# Side-chain preferences of a minibinder against Lmo0311

A phenylalanine on a helix of Lmo0311, a protein from Bacilli, offers an aromatic surface in a site rich in lysines and glutamates. An 81-residue minibinder is modelled against this site.

Target sequence: MGTNRARIDKSIENILKGKNIEEAKLHLPEITSTIKTGFIEKEISEQVYQSIIGVVSGKLSKIYDLDEDKCKEITSDFIKREQWINEIMELVEQDNVTGISDVLLKALKIALGETVKAEQNETYFVEKLLYEIIFLSLENTMQGALETLEEGITIPQIRKEFIKPLADKLFEEDIKTEIPALVLGKTTLAVINNKIADKLKNFGGF

Starting binder sequence: MPRNSPRARRAIRRHRRRLRRLARRRRRRRRRLLREQFDELVAYYLSGGDPNDVDDEDLRGFDLEEIALVVAAIATLIRLQ

Co-folded model of the target and the binder:
């Protein structure tokens, strides 16, 4: 929550107050100009990223070494899937006592659930993780300001009609095609972070 | 056991009370979200819905404490089946 985030949120509030979602979207270039970060490096360092990948890769490998019936026991059963996710989150927290934000933990939980239910690999997980970091960071940065939108607008409407379109615009194919390279170590979180920051700075609208 | 059994209703009430206590520390629009989404989940389950179909993307609007309460409620209802 630092002072910088509170100042950004107040600036965005001054832009958004009383508007409906369509009016708010017209001001996105002004809103994104107040956001001076690509979000990724704020929430996850290279060290924390490697720790997460080490744990997750090992756990996914173990699932895929099981026969199909045993794999589905974990991926299709709510309680067993939640136990598996919680085990991973505990291991990640043990490895990174001082380096895990609530945004990152929440992103991790959501990305793990999506990956396991889809029976997908490490590359899919990394894509979902970074997308969720961006989505949740956008929502978190603007939390107070979004509450000042026109009465009657619900949080699901805000997520679906304001946050999701923006997150999707930031996390397009130019970012998605970098994910395999990131997993192979051919690019870095910093490169991806800087691309997101540039897209926020140069956001032209929908 | 029937999904709307007395034990299930008691479990639902218990988890709803816990969520309401957490929600008191939240802003008005978020308190409404928590109430509505919890009630929606309960209605989905009671109508025969599969808890495994609940999307993880639906959790984005909750913080970790809220997620823990929602997950606990779902797990309790599954175990009572």
């Amino acid at each position: 929550m630092g002072t910088n985030r509170a100042r950004i949120d107040k600036s965005i509030e001054n832009i958004l107050k009383g508007k409906n979602i369509e009016e708010a979207k017209l001001h996105l270039p002004e809103i994104t100009s107040t956001i001076k970060t690509g979000f990724i490096e704020k929430e996850i360092s290279e060290q924390v990223y490697q720790s997460i990948i080490g744990v997750v890769s090992g756990k996914l490998s173990k699932i895929y070494d099981l026969d199909e019936d045993k794999c589905k026991e974990i991926t299709s059963d709510f309680i067993k899937r939640e136990q598996w996710i919680n085990e991973i989150m505990e291991l990640v927290e043990q490895d990174n006592v001082t380096g895990i934000s609530d945004v990152l933990l929440k992103a991790l939980k959501i990305a793990l659930g999506e990956t396991v239910k889809a029976e997908q690999n490490e590359t899919y997980f990394v894509e979902k993780l970074l997308y969720e970091i961006i989505f949740l960071s956008l929502e978190n940065t603007m939390q107070g300001a979004l509450e000042t939108l026109e009465e009657g607008i619900t949080i699901p409407q805000i997520r679906k009609e304001f946050i999701k379109p923006l997150a999707d615009k930031l996390f397009e194919e130019d970012i998605k095609t970098e994910i395999p390279a990131l997993v192979l170590g051919k690019t870095t979180l910093a490169v991806i972070n800087n691309k997101i920051a540039d897209k926020l700075k140069n956001f032209g609208g929908f | 056991m029937p999904r709307n059994s007395p034990r299930a209703r008691r479990a639902i009430r218990r988890h709803r009370r816990r969520l309401r206590r957490l929600a008191r520390r939240r802003r008005r629009r978020r308190r409404r979200l928590l109430r509505e989404q919890f009630d929606e989940l309960v209605a989905y389950y009671l109508s025969g819905g599969d808890p495994n179909d609940v999307d993880d993307e639906d959790l984005r609007g909750f913080d970790l404490e809220e997620i823990a309460l929602v997950v606990a409620a779902i797990a309790t209802l599954i175990r009572l089946q």

All structures and effects on binding are computed, not measured, and may be mistaken. Each trial makes substitutions in the binder and is compared with the template, the best design up to that point.

## Trial 1: Leu64Phe

Leu64Phe ranks far lower. In the template, Leu64 of helix 4 rests against target Asp102, Leu105 and Lys106. The variant cannot be placed reliably on the target, perhaps because a rigid ring fits this surface less well than leucine.

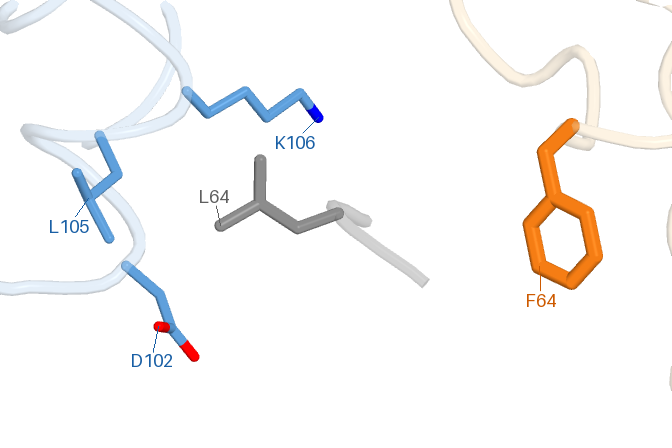
Leu64Phe is overlaid on the template pose near target Asp102, Leu105 and Lys106, with the old side chain gray, the new one orange and target residues blue. Each close-up shows one of several predicted models, with close polar atoms joined by dashes; the discussion ignores those that don't recur across predictions.

## Trial 2: Arg79Leu

Arg79Leu leaves predicted binding about the same and is not kept. Both side chains lie against target Ile79, which suggests that this helix 4 contact needs carbon atoms more than charge.

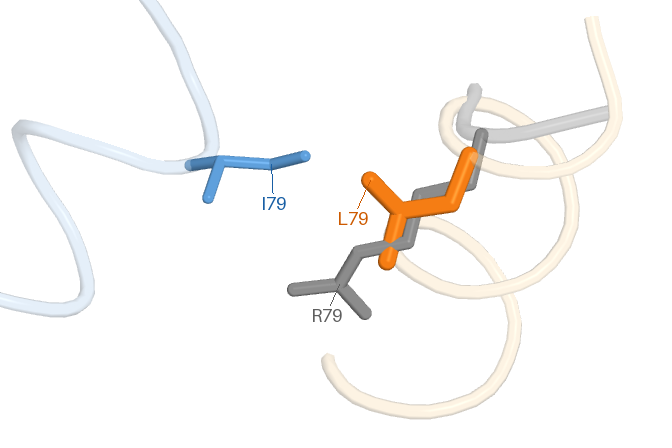
Arg79Leu is shown with target Ile79.

## Trial 3: Val54Ile/Leu59Lys

Val54Ile/Leu59Lys is predicted to diminish binding sharply, and its pose is uncertain. The template's loop residue Val54 hydrogen-bonds through its backbone to target Lys117, while Leu59 in helix 3 grazes target Lys106 and Lys109. A new lysine there could be repelled, but the substitutions are not separated.

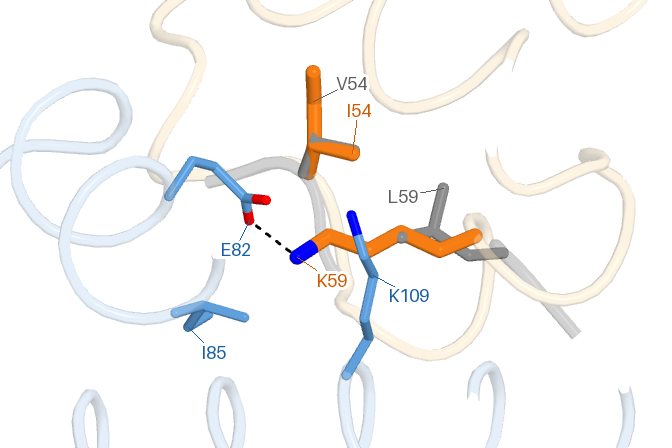
Val54Ile/Leu59Lys is shown with target Glu82, Ile85 and Lys109.

## Trial 4: Ile67Val/Ala75Asp

With Ile67Val/Ala75Asp, the design ranks much lower and has no dependable pose. In the template's helix 4, Ile67 lies against target Lys106 and Lys109, and Ala75 skims target Phe78 and Ile79. Shortening the first contact or bringing charge to the nonpolar second could be responsible.

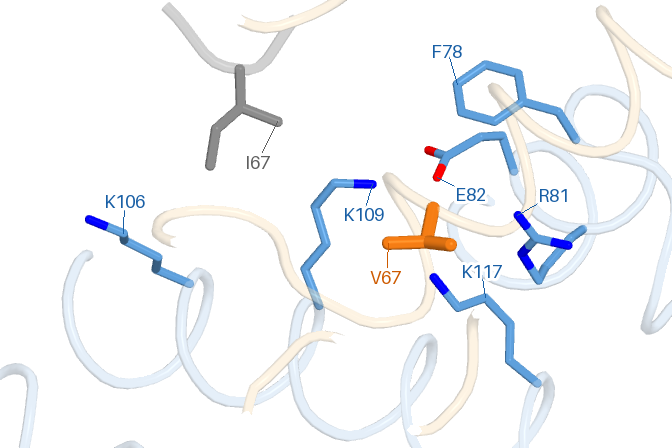
Ile67Val is overlaid on the template pose, with target residues including Lys106 and Lys109.

## Trial 5: Gly61Pro

Gly61Pro brings a large drop in predicted binding, leaving the placement unresolved. Loop residue Gly61 makes only glancing contact with target Lys106, Glu139 and Arg159, but its neighbors Arg60 and Phe62 both hydrogen-bond to that lysine through their backbones. Proline may prevent the turn that positions them.

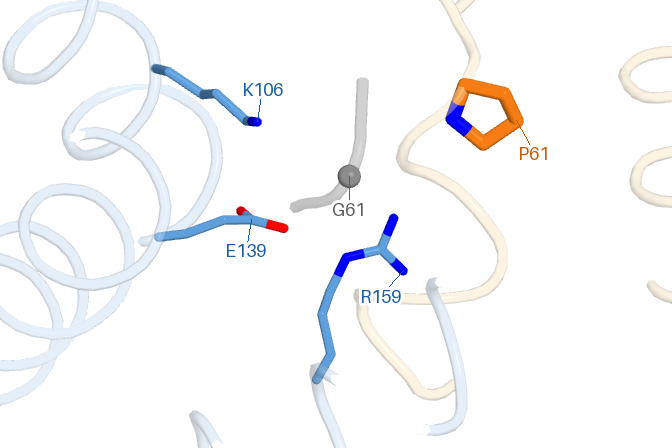
Gly61Pro is overlaid on the template pose near target Lys106, Glu139 and Arg159.

## Trial 6: Arg29Glu/Asp56Arg

Arg29Glu/Asp56Arg ranks lower, again without a reliable pose. The template's Arg29, in helix 2, forms a salt bridge with target Glu147 and hydrogen-bonds to nearby target backbone. Its Asp56, in helix 3, pairs with target Lys117. Either reversal could turn attraction into repulsion.

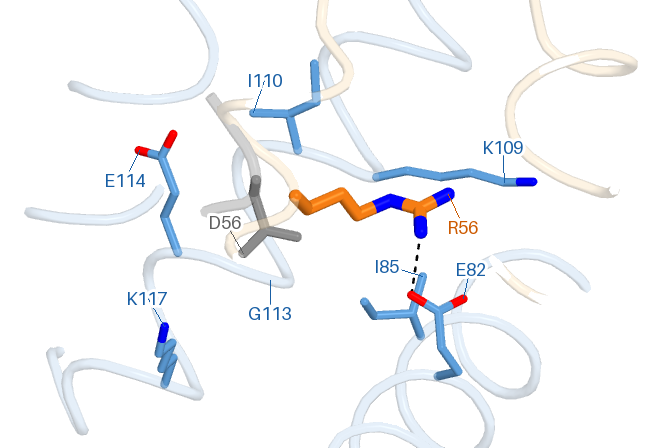
Asp56Arg is shown with target residues including Glu82, Glu114 and Lys117.

## Trial 7: Ile67Asp

Predicted binding is greatly diminished by Ile67Asp, and no trustworthy pose emerges. An acid might seem suited to target Lys106 and Lys109, but lysines also have long hydrocarbon stems. Isoleucine probably covers these in a way that short, charged aspartate cannot.

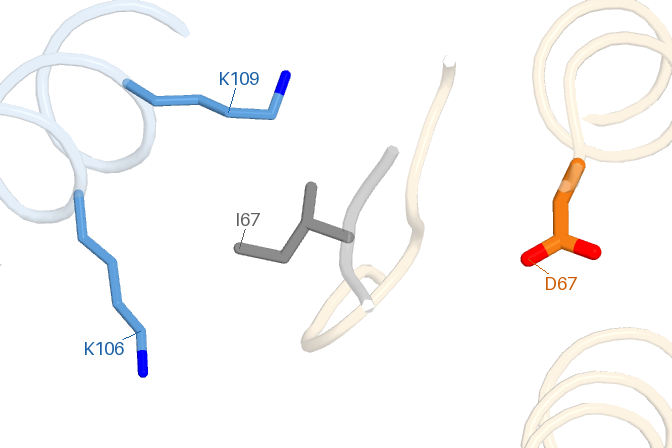
Ile67Asp is overlaid on the template pose near target Lys106 and Lys109.

## Trial 8: Arg32Ile

Arg32Ile ranks far higher and becomes the template. Neither side chain at this helix 2 position touches the target consistently. Binder Arg29 gains hydrogen bonds with target Glu147 and Glu150, and binder Val54 reaches target Phe78, while binder Arg60 and Ile67 lose some packing. The effect appears indirect: removing one charge from an arginine-rich helix may change how it sits.

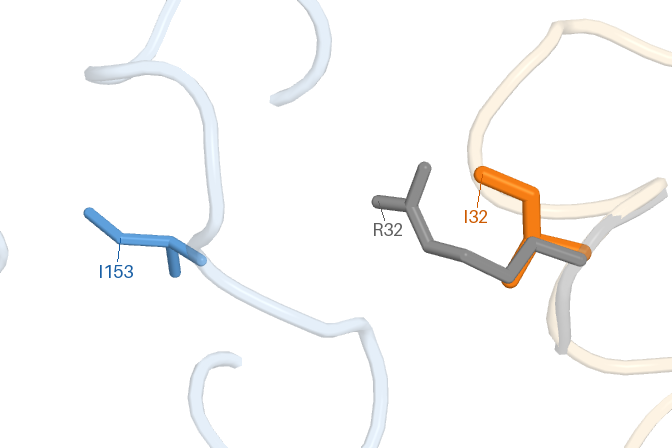
Arg32Ile is shown with target Ile153.

## Trial 9: Arg30Glu/Val54Ile

Arg30Glu/Val54Ile is predicted to boost binding, and both substitutions enter the template. Arg30 in helix 2 lay against target Ile155, whereas Glu30 sits near the like-charged target Glu147. Position 54 trades packing on target Phe78 for a backbone hydrogen bond to target Lys117.

The pose shifts, so that binder Arg27 pairs with target Glu147 and binder Pro51 meets target Phe78, although binder Arg29 loses several hydrogen bonds. Neither substitution can be credited alone. Isoleucine is evidently tolerated at position 54 here, which casts suspicion on Leu59Lys in trial 3.

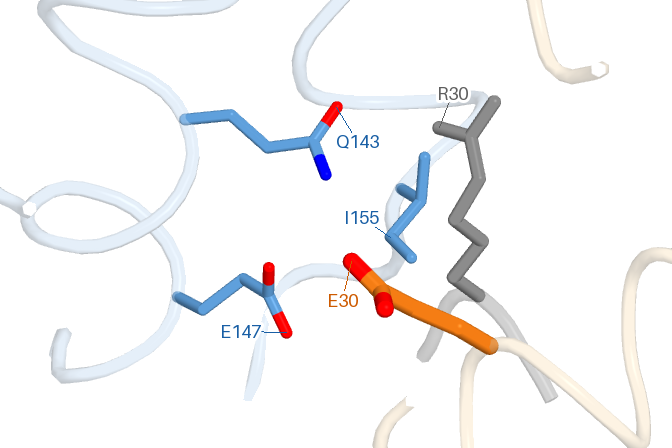
Arg30Glu is shown with target Gln143, Glu147 and Ile155.

## Trial 10: Arg27Ser

Arg27Ser ranks lower. The loop arginine forms a salt bridge with target Glu147, while the short, neutral serine makes no lasting contact. Binder Asp56 also loses its bridge to target Lys117, so the cost may extend beyond one ion pair.

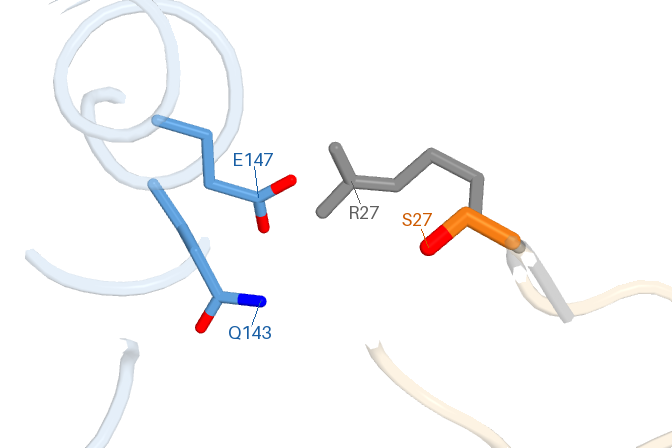
Arg27Ser is shown with target Gln143 and Glu147.

## Trial 11: Leu64Phe

On the current template, Leu64Phe is predicted to diminish binding. Leucine now lies against target Met89 and Leu105, whereas phenylalanine keeps the methionine but exchanges the leucine for target Asn86. As in trial 1, the ring seems a poorer fit.

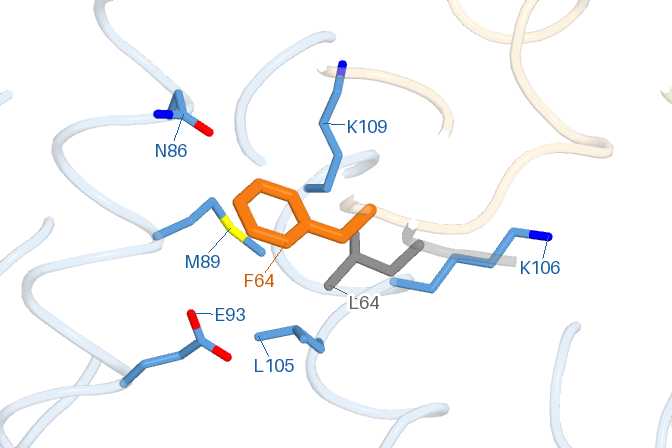
Leu64Phe is shown with target residues including Asn86, Met89 and Leu105.

## Trial 12: Asp56Tyr/Leu64Phe

Asp56Tyr/Leu64Phe ranks about level with the template, which is retained. Tyr56 gives up aspartate's salt bridge to target Lys117 but keeps its packing on target Ile110, Gly113 and Glu114. It adds hydrogen bonds to target Arg81 and Glu82 and packing on Arg81 and Ile85. Phe64 here touches target Met89 and Leu105, as leucine does. Comparison with trial 11 suggests that tyrosine offsets the cost of phenylalanine.

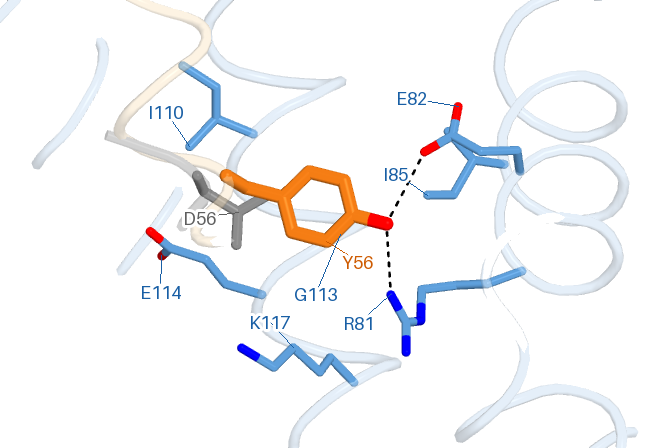
Asp56Tyr is shown with target residues including Arg81, Glu82, Ile85 and Lys117.

## Trial 13: Ile67Phe

Ile67Phe ranks far lower. Isoleucine spans target Lys106 and Lys109, but the ring contacts only Lys109. Since aspartate also fares badly here, as does valine in a pair, the position appears to require both nonpolar character and a particular shape.

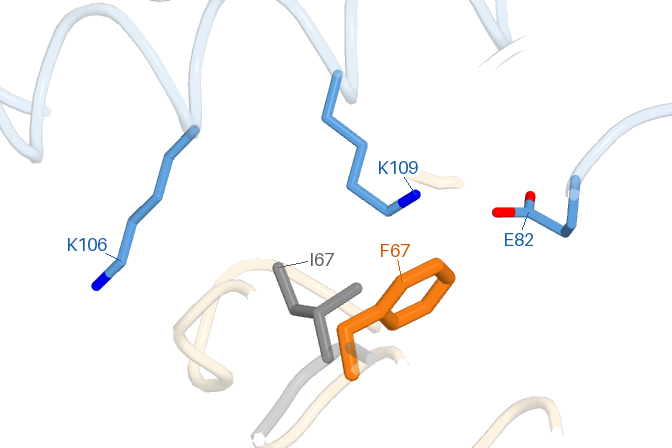
Ile67Phe is shown with target Glu82, Lys106 and Lys109.

## Trial 14: Glu30Val

A decline in predicted binding follows Glu30Val. Valine removes the like charge near target Glu147 and packs against target Ile155, both seemingly favorable. However, binder Pro51, Asn52 and Ile54 lose contacts with target Phe78, Arg81 and Lys117, respectively, while gaining some others. The local chemistry does not explain the result.

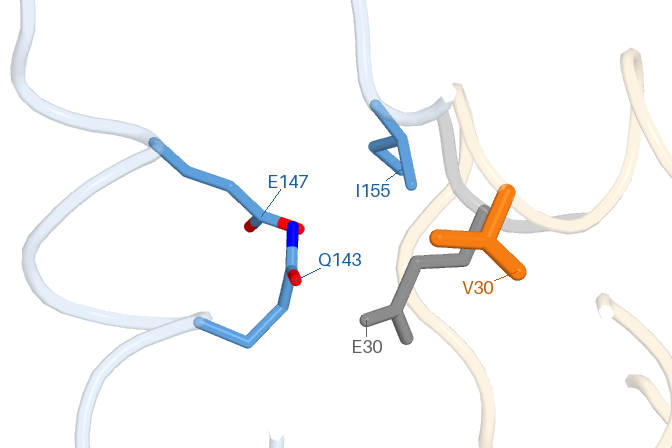
Glu30Val is shown with target Gln143, Glu147 and Ile155.

## Trial 15: Asp63Ser/Val71Met

Asp63Ser/Val71Met is predicted to diminish binding substantially. Loop position 63 has no stable target contact before or after, and Met71 in helix 4 touches target Phe78 and Glu82 just as valine does. Elsewhere, binder Leu33 loses target Ile155 and binder Asp56 loses target Ile110. The longer methionine could displace the helix, or serine could alter the loop.

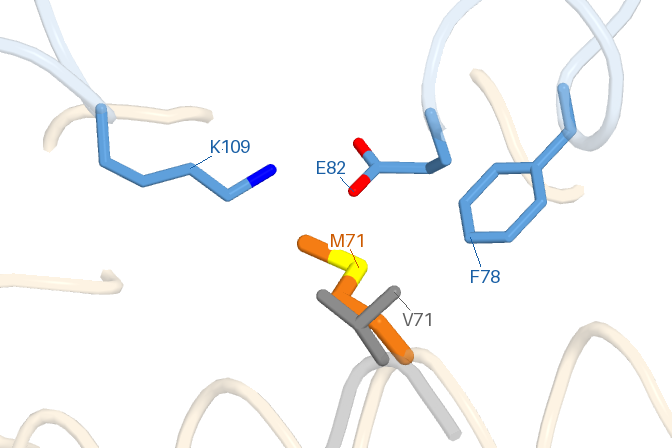
Val71Met is shown with target Phe78, Glu82 and Lys109.

## Trial 16: Glu30Asp

Glu30Asp ranks lower. Like glutamate, aspartate sits near target Glu147, but it also packs on target Ile155, which binder Leu33 no longer touches. Both replacements for Glu30 contact that isoleucine and rank lower, though the link may not be causal. Negative charge alone does not account for the preference.

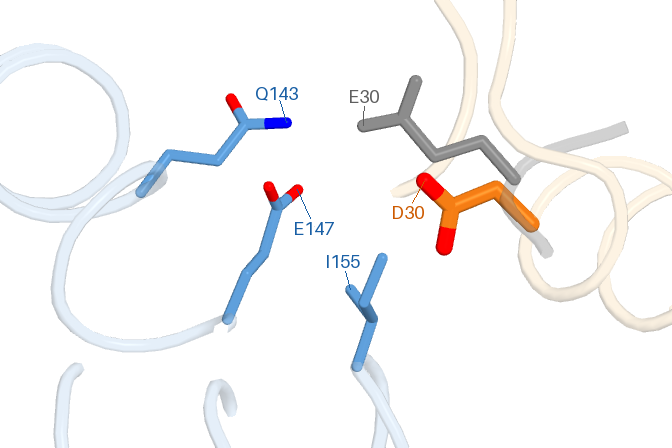
Glu30Asp is shown with target Gln143, Glu147 and Ile155.

## The resulting design

The best design comes from trial 9 and carries Arg30Glu/Arg32Ile/Val54Ile. It ranks far higher than the starting binder, and its interface is predicted with confidence.

Final binder sequence: MPRNSPRARRAIRRHRRRLRRLARRRRRRERILLREQFDELVAYYLSGGDPNDIDDEDLRGFDLEEIALVVAAIATLIRLQ

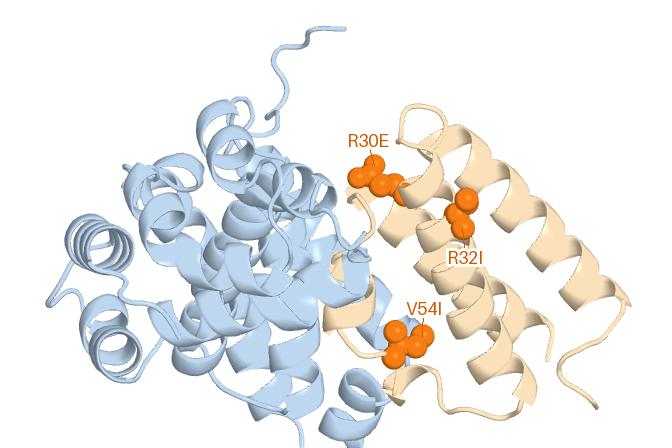
The final complex shows the target in pale blue, the binder in pale orange and the side chains changed from the start as orange spheres.

## What Lmo0311 wants from a binder

The predictions favor an aliphatic face on binder helix 4. Leu64 covers target Met89 and Leu105, Ile67 lies across the two target lysines, and Val71, Ile74 and Ile78 gather around target Phe78, joined by the binder's Pro51. Binder position 79 accepts arginine or leucine.

Polar contacts in the models flank this face. Binder Arg27 and Arg29 pair with target Glu147, binder Arg60 with target Glu132, and binder Asp56 with target Lys117, although tyrosine is a plausible alternative at 56. Glycine at binder position 61 likely permits the backbone hydrogen bonds to target Lys106. In helix 2, Leu33 covers target Ile155 and Pro156, while Ile32 and Glu30 are favored for reasons the contacts leave open.

The predictions disfavor phenylalanine at binder positions 64 and 67, aspartate at 67, proline at 61, serine at 27, and valine or aspartate at 30. Lys59, Asp75, Val67, Met71, Ser63, Glu29 and Arg56 in the binder also warrant caution, though each appears only within a lower-ranking pair.